Interviewer: The target is spermadhesin-1 from Cynocephalidae, possibly a single domain of it: MTTIVSAQWTEANVDCGGHITDGSGHIAAYAGKNTECVWVIENEPPVKVSLILYYFQFEGAPHDCEKEYVELLDGPLGSPSLGKICESYTEFYSSSSNIMTIKYSRIPSQPPTLFHMGYDRITYGR

The starting design is a 63-residue minibinder: HREAGRRLKRQLSSTPAGRRKLRRFVNNMTPEDLEDPEVVAIAEEEGMTSFALLRELHIVAKQ

This is the structural model for those sequences.
């Protein structure tokens, strides 16, 4: 018996990264066996990315994120960091361009934590 | 759209139950909050997504 009949959960729930171009949606991030996952959210220019990190708290030292963390990049891989986060009491992030990258990492001994992200276009007044 | 966030904040602040929900939206938001009836109603009236409305609420509530 399963209660996961919502279509919005099927693609995000088991994925460890991917290239996301659908503009808005939900990611249920769970690394499983992986120690790193990368999502790239790309909209058509000049449409920016808005991302929410829903409430979560990874195990470990909160200040230095030594066991498990997420890092948000303002652009593709190699872009400036918007933050390295291992706990969040609900926070919204915005890209300055049409791309935001989400990197997840954990040490091998740390069991992965399920956490949720949402994303949308920034299109007010357009 | 910032006005829509202030409107939602004001509406939620009017009752004790609303104030508890406001604190949750600001600090412990879940994906299900995008479907909250009060959020959906105001978002539809303002011509915006629930995501955008909650983002605006977050901005004004964190001031």

How does it sit?

Designer: Across the target's strands and adjoining loops. The binder's Met29, in a loop, rests against target Ile52, Tyr54, Thr90 and Phe92, while the backbone of binder residues 27 to 29 hydrogen-bonds to Thr90. Binder helix 5 brings Phe51, Arg55 and His58 alongside target Phe92. All structures and effects on binding here are computed, reflecting a prediction model's judgment of the interface rather than measurements.

Interviewer: What comes of phenylalanine in place of Met29, with lysine in place of Arg55?

Designer: The design ranks far lower than the start. Met29 had its largely hydrophobic patch, and Arg55 hydrogen-bonded to target Ser50, Ser94 and Tyr124. Now the binder cannot be placed reliably. A rigid ring may fit poorly, or lysine may bridge fewer partners.

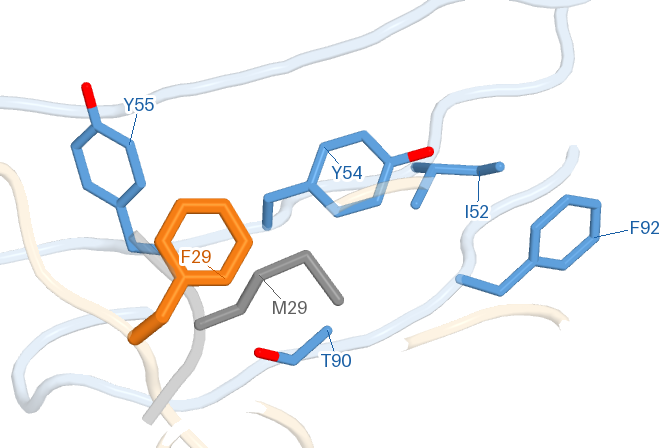
Phenylalanine (orange) in place of Met29 (gray), near target Ile52, Tyr54 and Phe92 (blue). Dashes in these pictures mark polar contacts in a single prediction; the text counts only contacts that most of the models share.

Interviewer: And valine in place of Thr30?

Designer: It ranks higher and becomes the current lead. Both versions of this loop residue only graze target Tyr54, so contacts don't explain the gain. Trading a hydroxyl for a methyl may suit the aromatic surroundings.

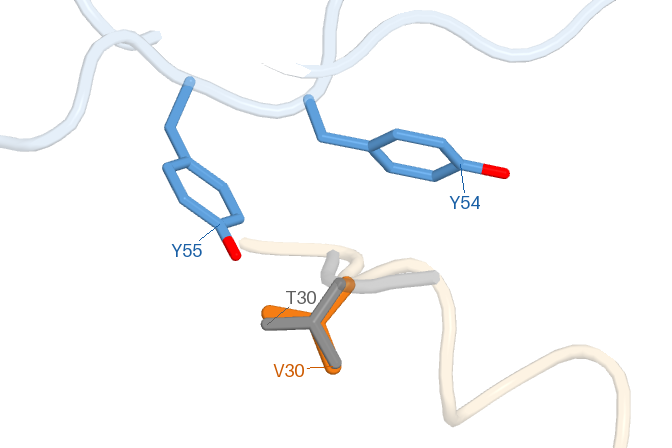
Valine in place of Thr30, near target Tyr54 and Tyr55.

Interviewer: Tyrosine in place of Asn27, glutamine in place of Pro31 and tyrosine in place of Phe51?

Designer: Far lower, with no dependable pose. Previously, Asn27 bonded through its backbone to target Thr90, Pro31 in helix 3 lay against target His26 and Tyr54, and Phe51 nestled among the target's strands. Any of the three substitutions could be responsible.

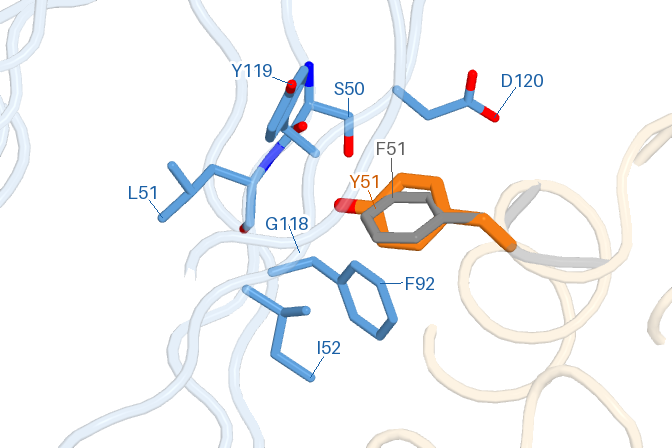
Tyrosine in place of Phe51, overlaid on the earlier pose near target Ile52, Phe92 and Gly118.

Interviewer: What about glycine in place of Ala52?

Designer: That ranks lower. Alanine brushes target Asp120, and glycine brushes both Asp120 and Tyr124. With so little contact involved, the cost may come from glycine loosening helix 5.

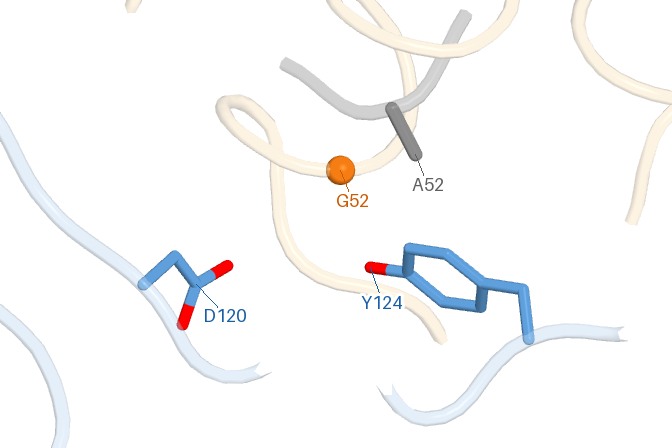
Glycine in place of Ala52, near target Asp120 and Tyr124.

Interviewer: Leucine in place of Phe25, glutamine in place of Asn27 and lysine in place of Pro31?

Designer: Together they rank far lower, and the binder's position becomes uncertain. Phe25, in helix 2, hardly reached target Thr90. Disturbing Asn27's backbone bonds or Pro31's fit against the target's rings seems likelier to matter, but neither is isolated.

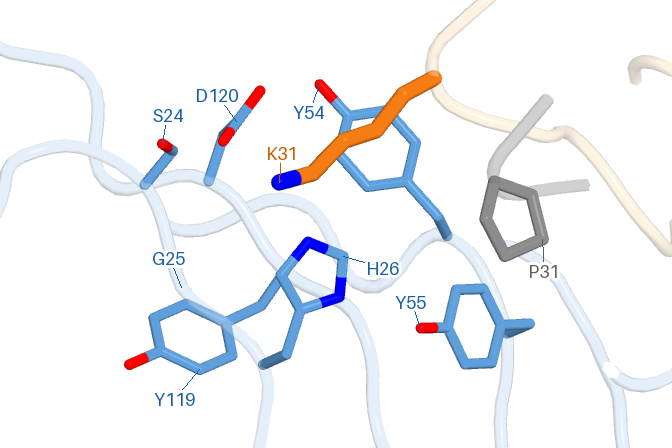
Lysine in place of Pro31, near target His26, Tyr54 and Tyr55.

Interviewer: Take alanine in place of Ser14, glutamine in place of Met29 and threonine in place of Val30.

Designer: This design ranks far lower. Position 14, in helix 1, makes no consistent contact either way. Gln29 keeps most of methionine's contacts but loses target Phe92, and its polar amide may suit that patch poorly. Thr30 also undoes the earlier gain.

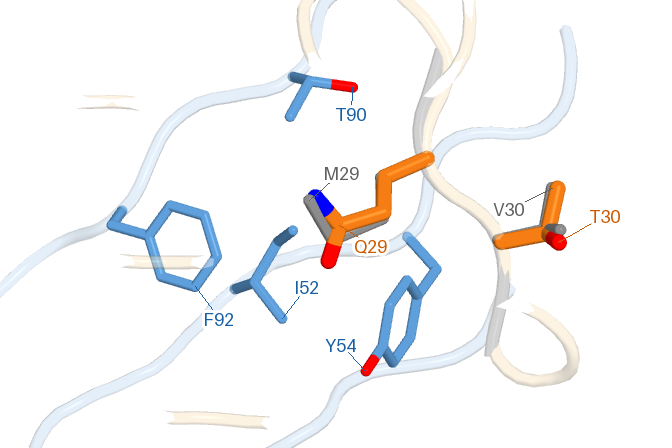
Glutamine in place of Met29 and threonine in place of Val30, near target Tyr54 and Phe92, with the old binder overlaid on the new pose.

Interviewer: Alanine in place of Gly5, plus proline in place of Val30?

Designer: The pair ranks far lower, without a trustworthy placement. Gly5, in helix 1, had no stable contact and Val30 only skimmed target Tyr54, so contacts say little. Proline might distort the binder's loop.

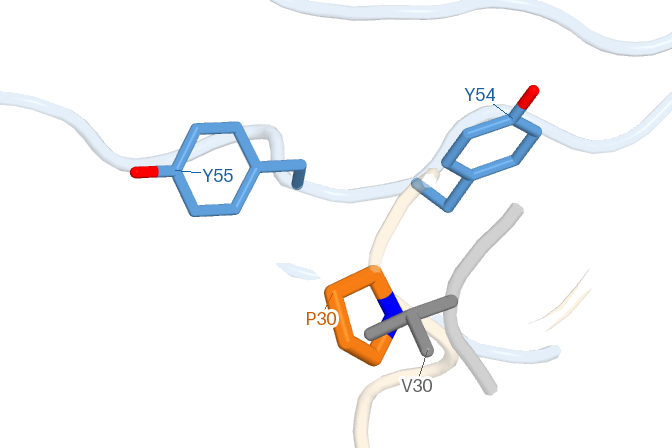
Proline in place of Val30, near target Tyr54 and Tyr55.

Interviewer: How about leucine in place of each of Phe25, Val26 and Met29?

Designer: That ranks higher, and all three join Val30 in the current lead. Positions 25 and 26 still only graze target Thr90. Leu29 sits against target Ile52, Tyr54 and Phe92, keeping the backbone bond to Thr90 but not the packing there. Binder Arg55 loses its bond to target Ser50. Leucine plausibly suits the hydrophobic patch, though the credit belongs to the set.

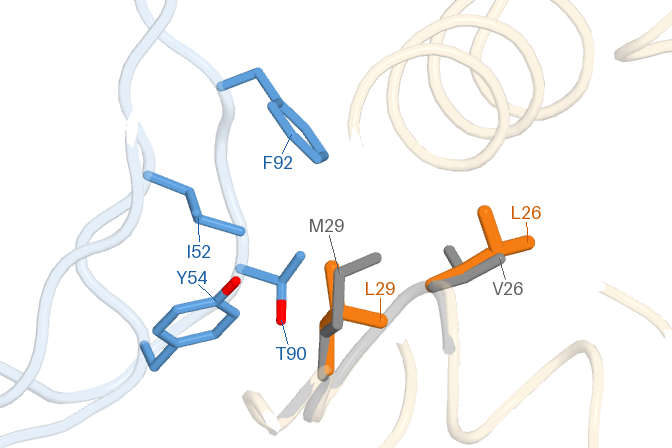
Leucine in place of Met29 and Val26, with target Ile52, Tyr54, Thr90 and Phe92.

Interviewer: Isoleucine in place of His58, with arginine in place of Lys62?

Designer: Far lower than the current lead. In helix 5, His58 touched target Thr90 and Phe92, whereas isoleucine reaches only Phe92. Position 62 trades a hydrogen bond to Thr90's backbone for a salt bridge with target Glu91. Binder Asn27 also loses a bond to Thr90, and Arg55 switches from target Ser94 to Ser50. The losses around Thr90 may explain the drop.

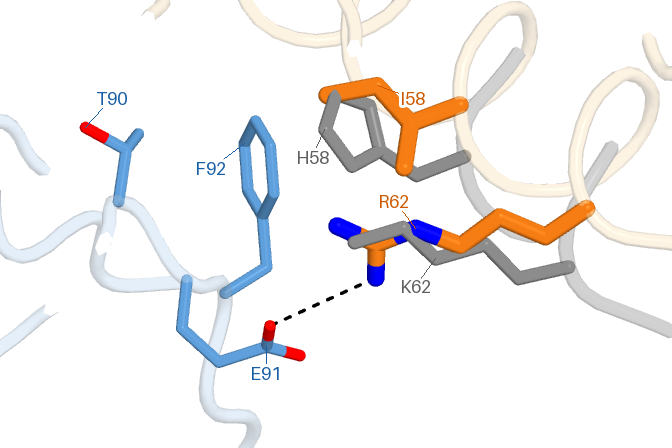
Isoleucine in place of His58 and arginine in place of Lys62, near target Thr90, Glu91 and Phe92.

Interviewer: And isoleucine in place of His58 alone?

Designer: It also ranks far lower, and no reliable pose emerges. In this background, histidine's fit against target Thr90 and Phe92 appears important.

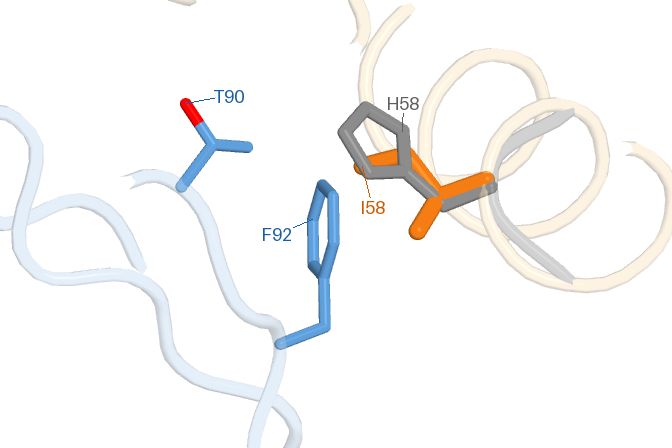
Isoleucine in place of His58, overlaid on the earlier pose near target Thr90 and Phe92.

Interviewer: What does arginine in place of Leu26 do?

Designer: The design ranks far lower. Either residue scarcely meets target Thr90, and binder Arg55 even regains target Ser50, so the contacts offer no explanation. A charge here might unsettle helix 2's packing within the binder.

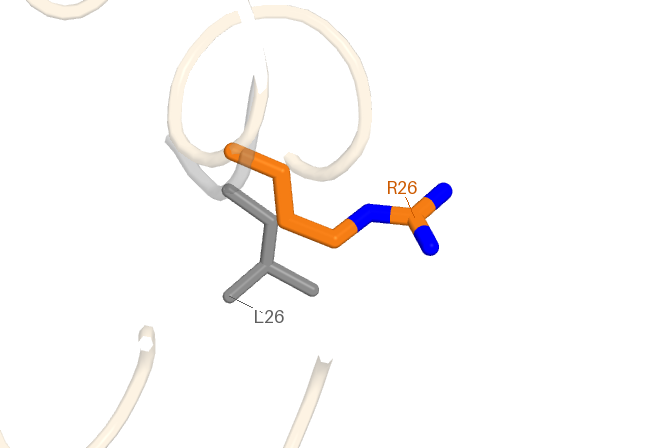
Arginine in place of Leu26, with no target residue near enough to show.

Interviewer: Histidine in place of Asn28, together with isoleucine in place of His58?

Designer: This ranks higher, and both enter the current lead. His28, in the loop, retains the backbone bond to target Thr90, and Ile58 touches both Thr90 and Phe92, as histidine did. Binder Leu25 gains a backbone bond to Thr90, while Asn27's bond to it becomes backbone-to-backbone. Since Ile58 alone ranks far lower, His28 makes the difference here, perhaps by reseating the loop. Its effect without Ile58 is unknown.

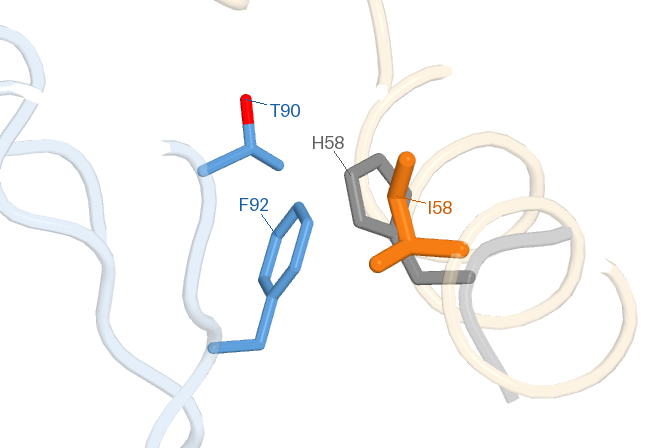
Isoleucine in place of His58, beside target Thr90 and Phe92.

Interviewer: Tyrosine in place of Phe51, by itself?

Designer: Far lower, with the pose left unresolved. Phenylalanine lies against target Ser50, Leu51, Ile52, Phe92 and Gly118 through Asp120. Tyrosine adds only a hydroxyl, suggesting that this site lacks room or a hydrogen-bond partner for it.

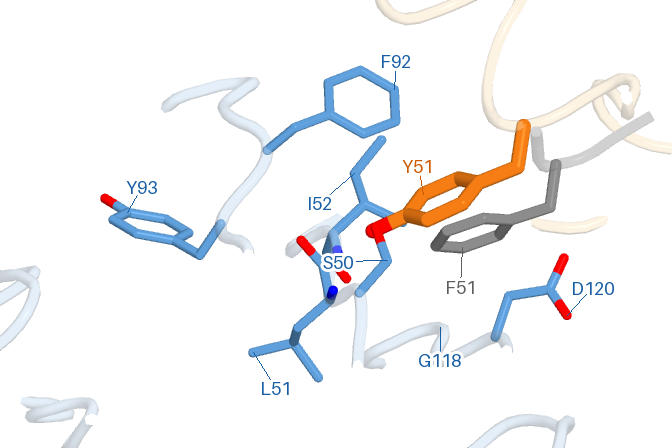
Tyrosine in place of Phe51, among target Ser50, Leu51, Ile52, Phe92 and Gly118.

Interviewer: And arginine in place of Lys62 on its own?

Designer: It ranks higher and is carried forward. In the current lead, lysine already bonds to target Thr90's backbone and pairs with Glu91. Arginine keeps both and adds packing and a hydrogen bond with target Tyr89, probably because its broad, flat guanidinium group can serve several partners.

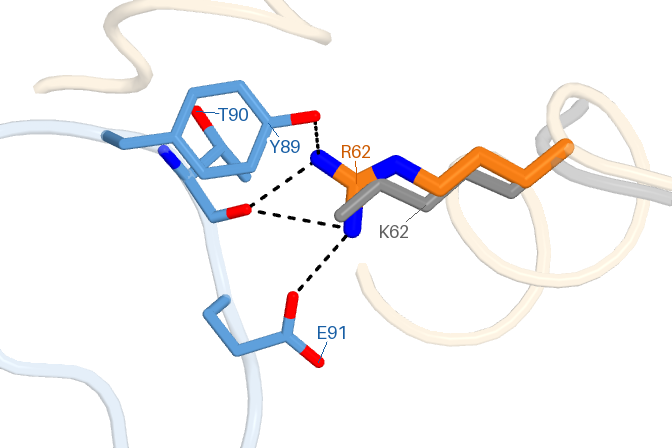
Arginine in place of Lys62, beside target Tyr89, Thr90 and Glu91.

Interviewer: Histidine in place of Glu35, and methionine in place of Arg55?

Designer: That design ranks far lower and finds no convincing position. Glu35, in helix 3, had no lasting contact. Arg55 lay against target Phe92 and hydrogen-bonded to Ser94 and Tyr124. Methionine cannot reproduce those bonds, making it the likelier cause.

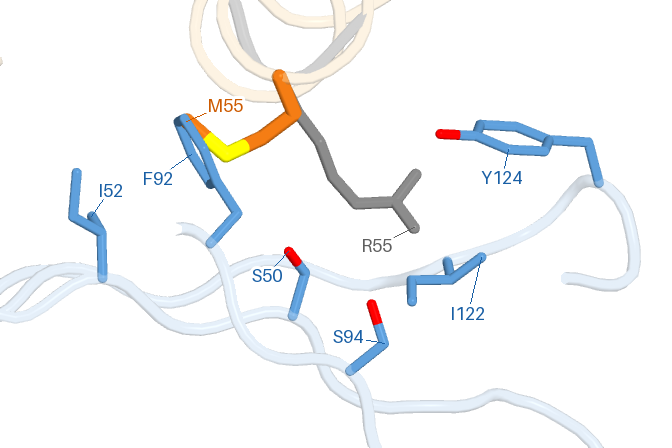
Methionine in place of Arg55, overlaid on the earlier pose near target Phe92, Ser94 and Tyr124.

Interviewer: Histidine in place of Leu26, with glutamine in place of Leu29?

Designer: They rank far lower, and the docking is uncertain. Leu26 only brushed target Tyr89 and Thr90, while Leu29 covered the patch around target Ile52. Both designs containing Gln29 fare poorly, hinting that polarity is unwelcome there, though neither isolates it.

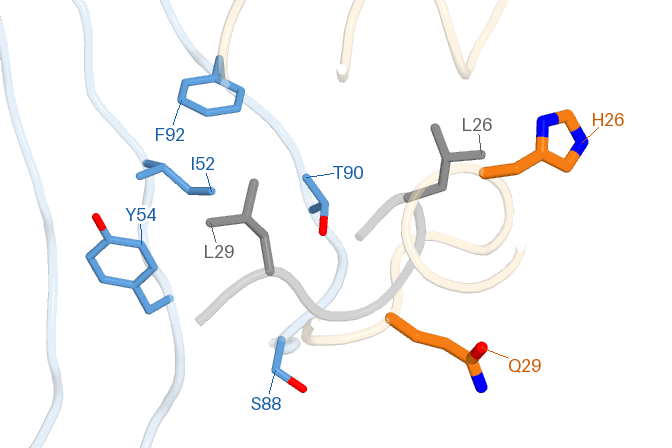
Histidine in place of Leu26 and glutamine in place of Leu29, overlaid on the earlier pose near target Ile52, Tyr54 and Thr90.

Interviewer: Which design ranks highest overall?

Designer: The one carrying Leu25, Leu26, His28, Leu29, Val30, Ile58 and Arg62: HREAGRRLKRQLSSTPAGRRKLRRLLNHLVPEDLEDPEVVAIAEEEGMTSFALLRELIIVARQ

It ranks far higher than the start, with a confidently predicted interface.

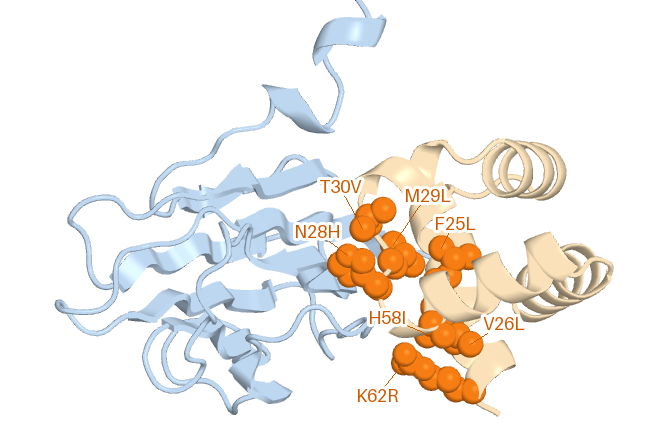
The final complex, with the target pale blue, the binder pale orange and substituted side chains as orange spheres.

Interviewer: So what does this target want from a binder?

Designer: The predictions favor a nonpolar center: phenylalanine at binder position 51 and a side chain such as leucine at 29, both against target Ile52 and Phe92. Beside them, binder Val30 meets target Tyr55, and Pro31 meets target His26, Tyr54 and Tyr55.

They also favor polar anchors: backbone bonds from binder positions 25 and 27 to 29 to target Thr90, arginine at 55 for target Ser94 and Tyr124, and arginine at 62 for target Tyr89 through Glu91. Isoleucine at 58 is favored only alongside His28.

They disfavor tyrosine at 51, glycine at 52 and arginine at 26. On the weaker evidence of combined substitutions, they also argue against glutamine or phenylalanine at 29, proline at 30, and replacing the binder's Asn27, Pro31 or Arg55.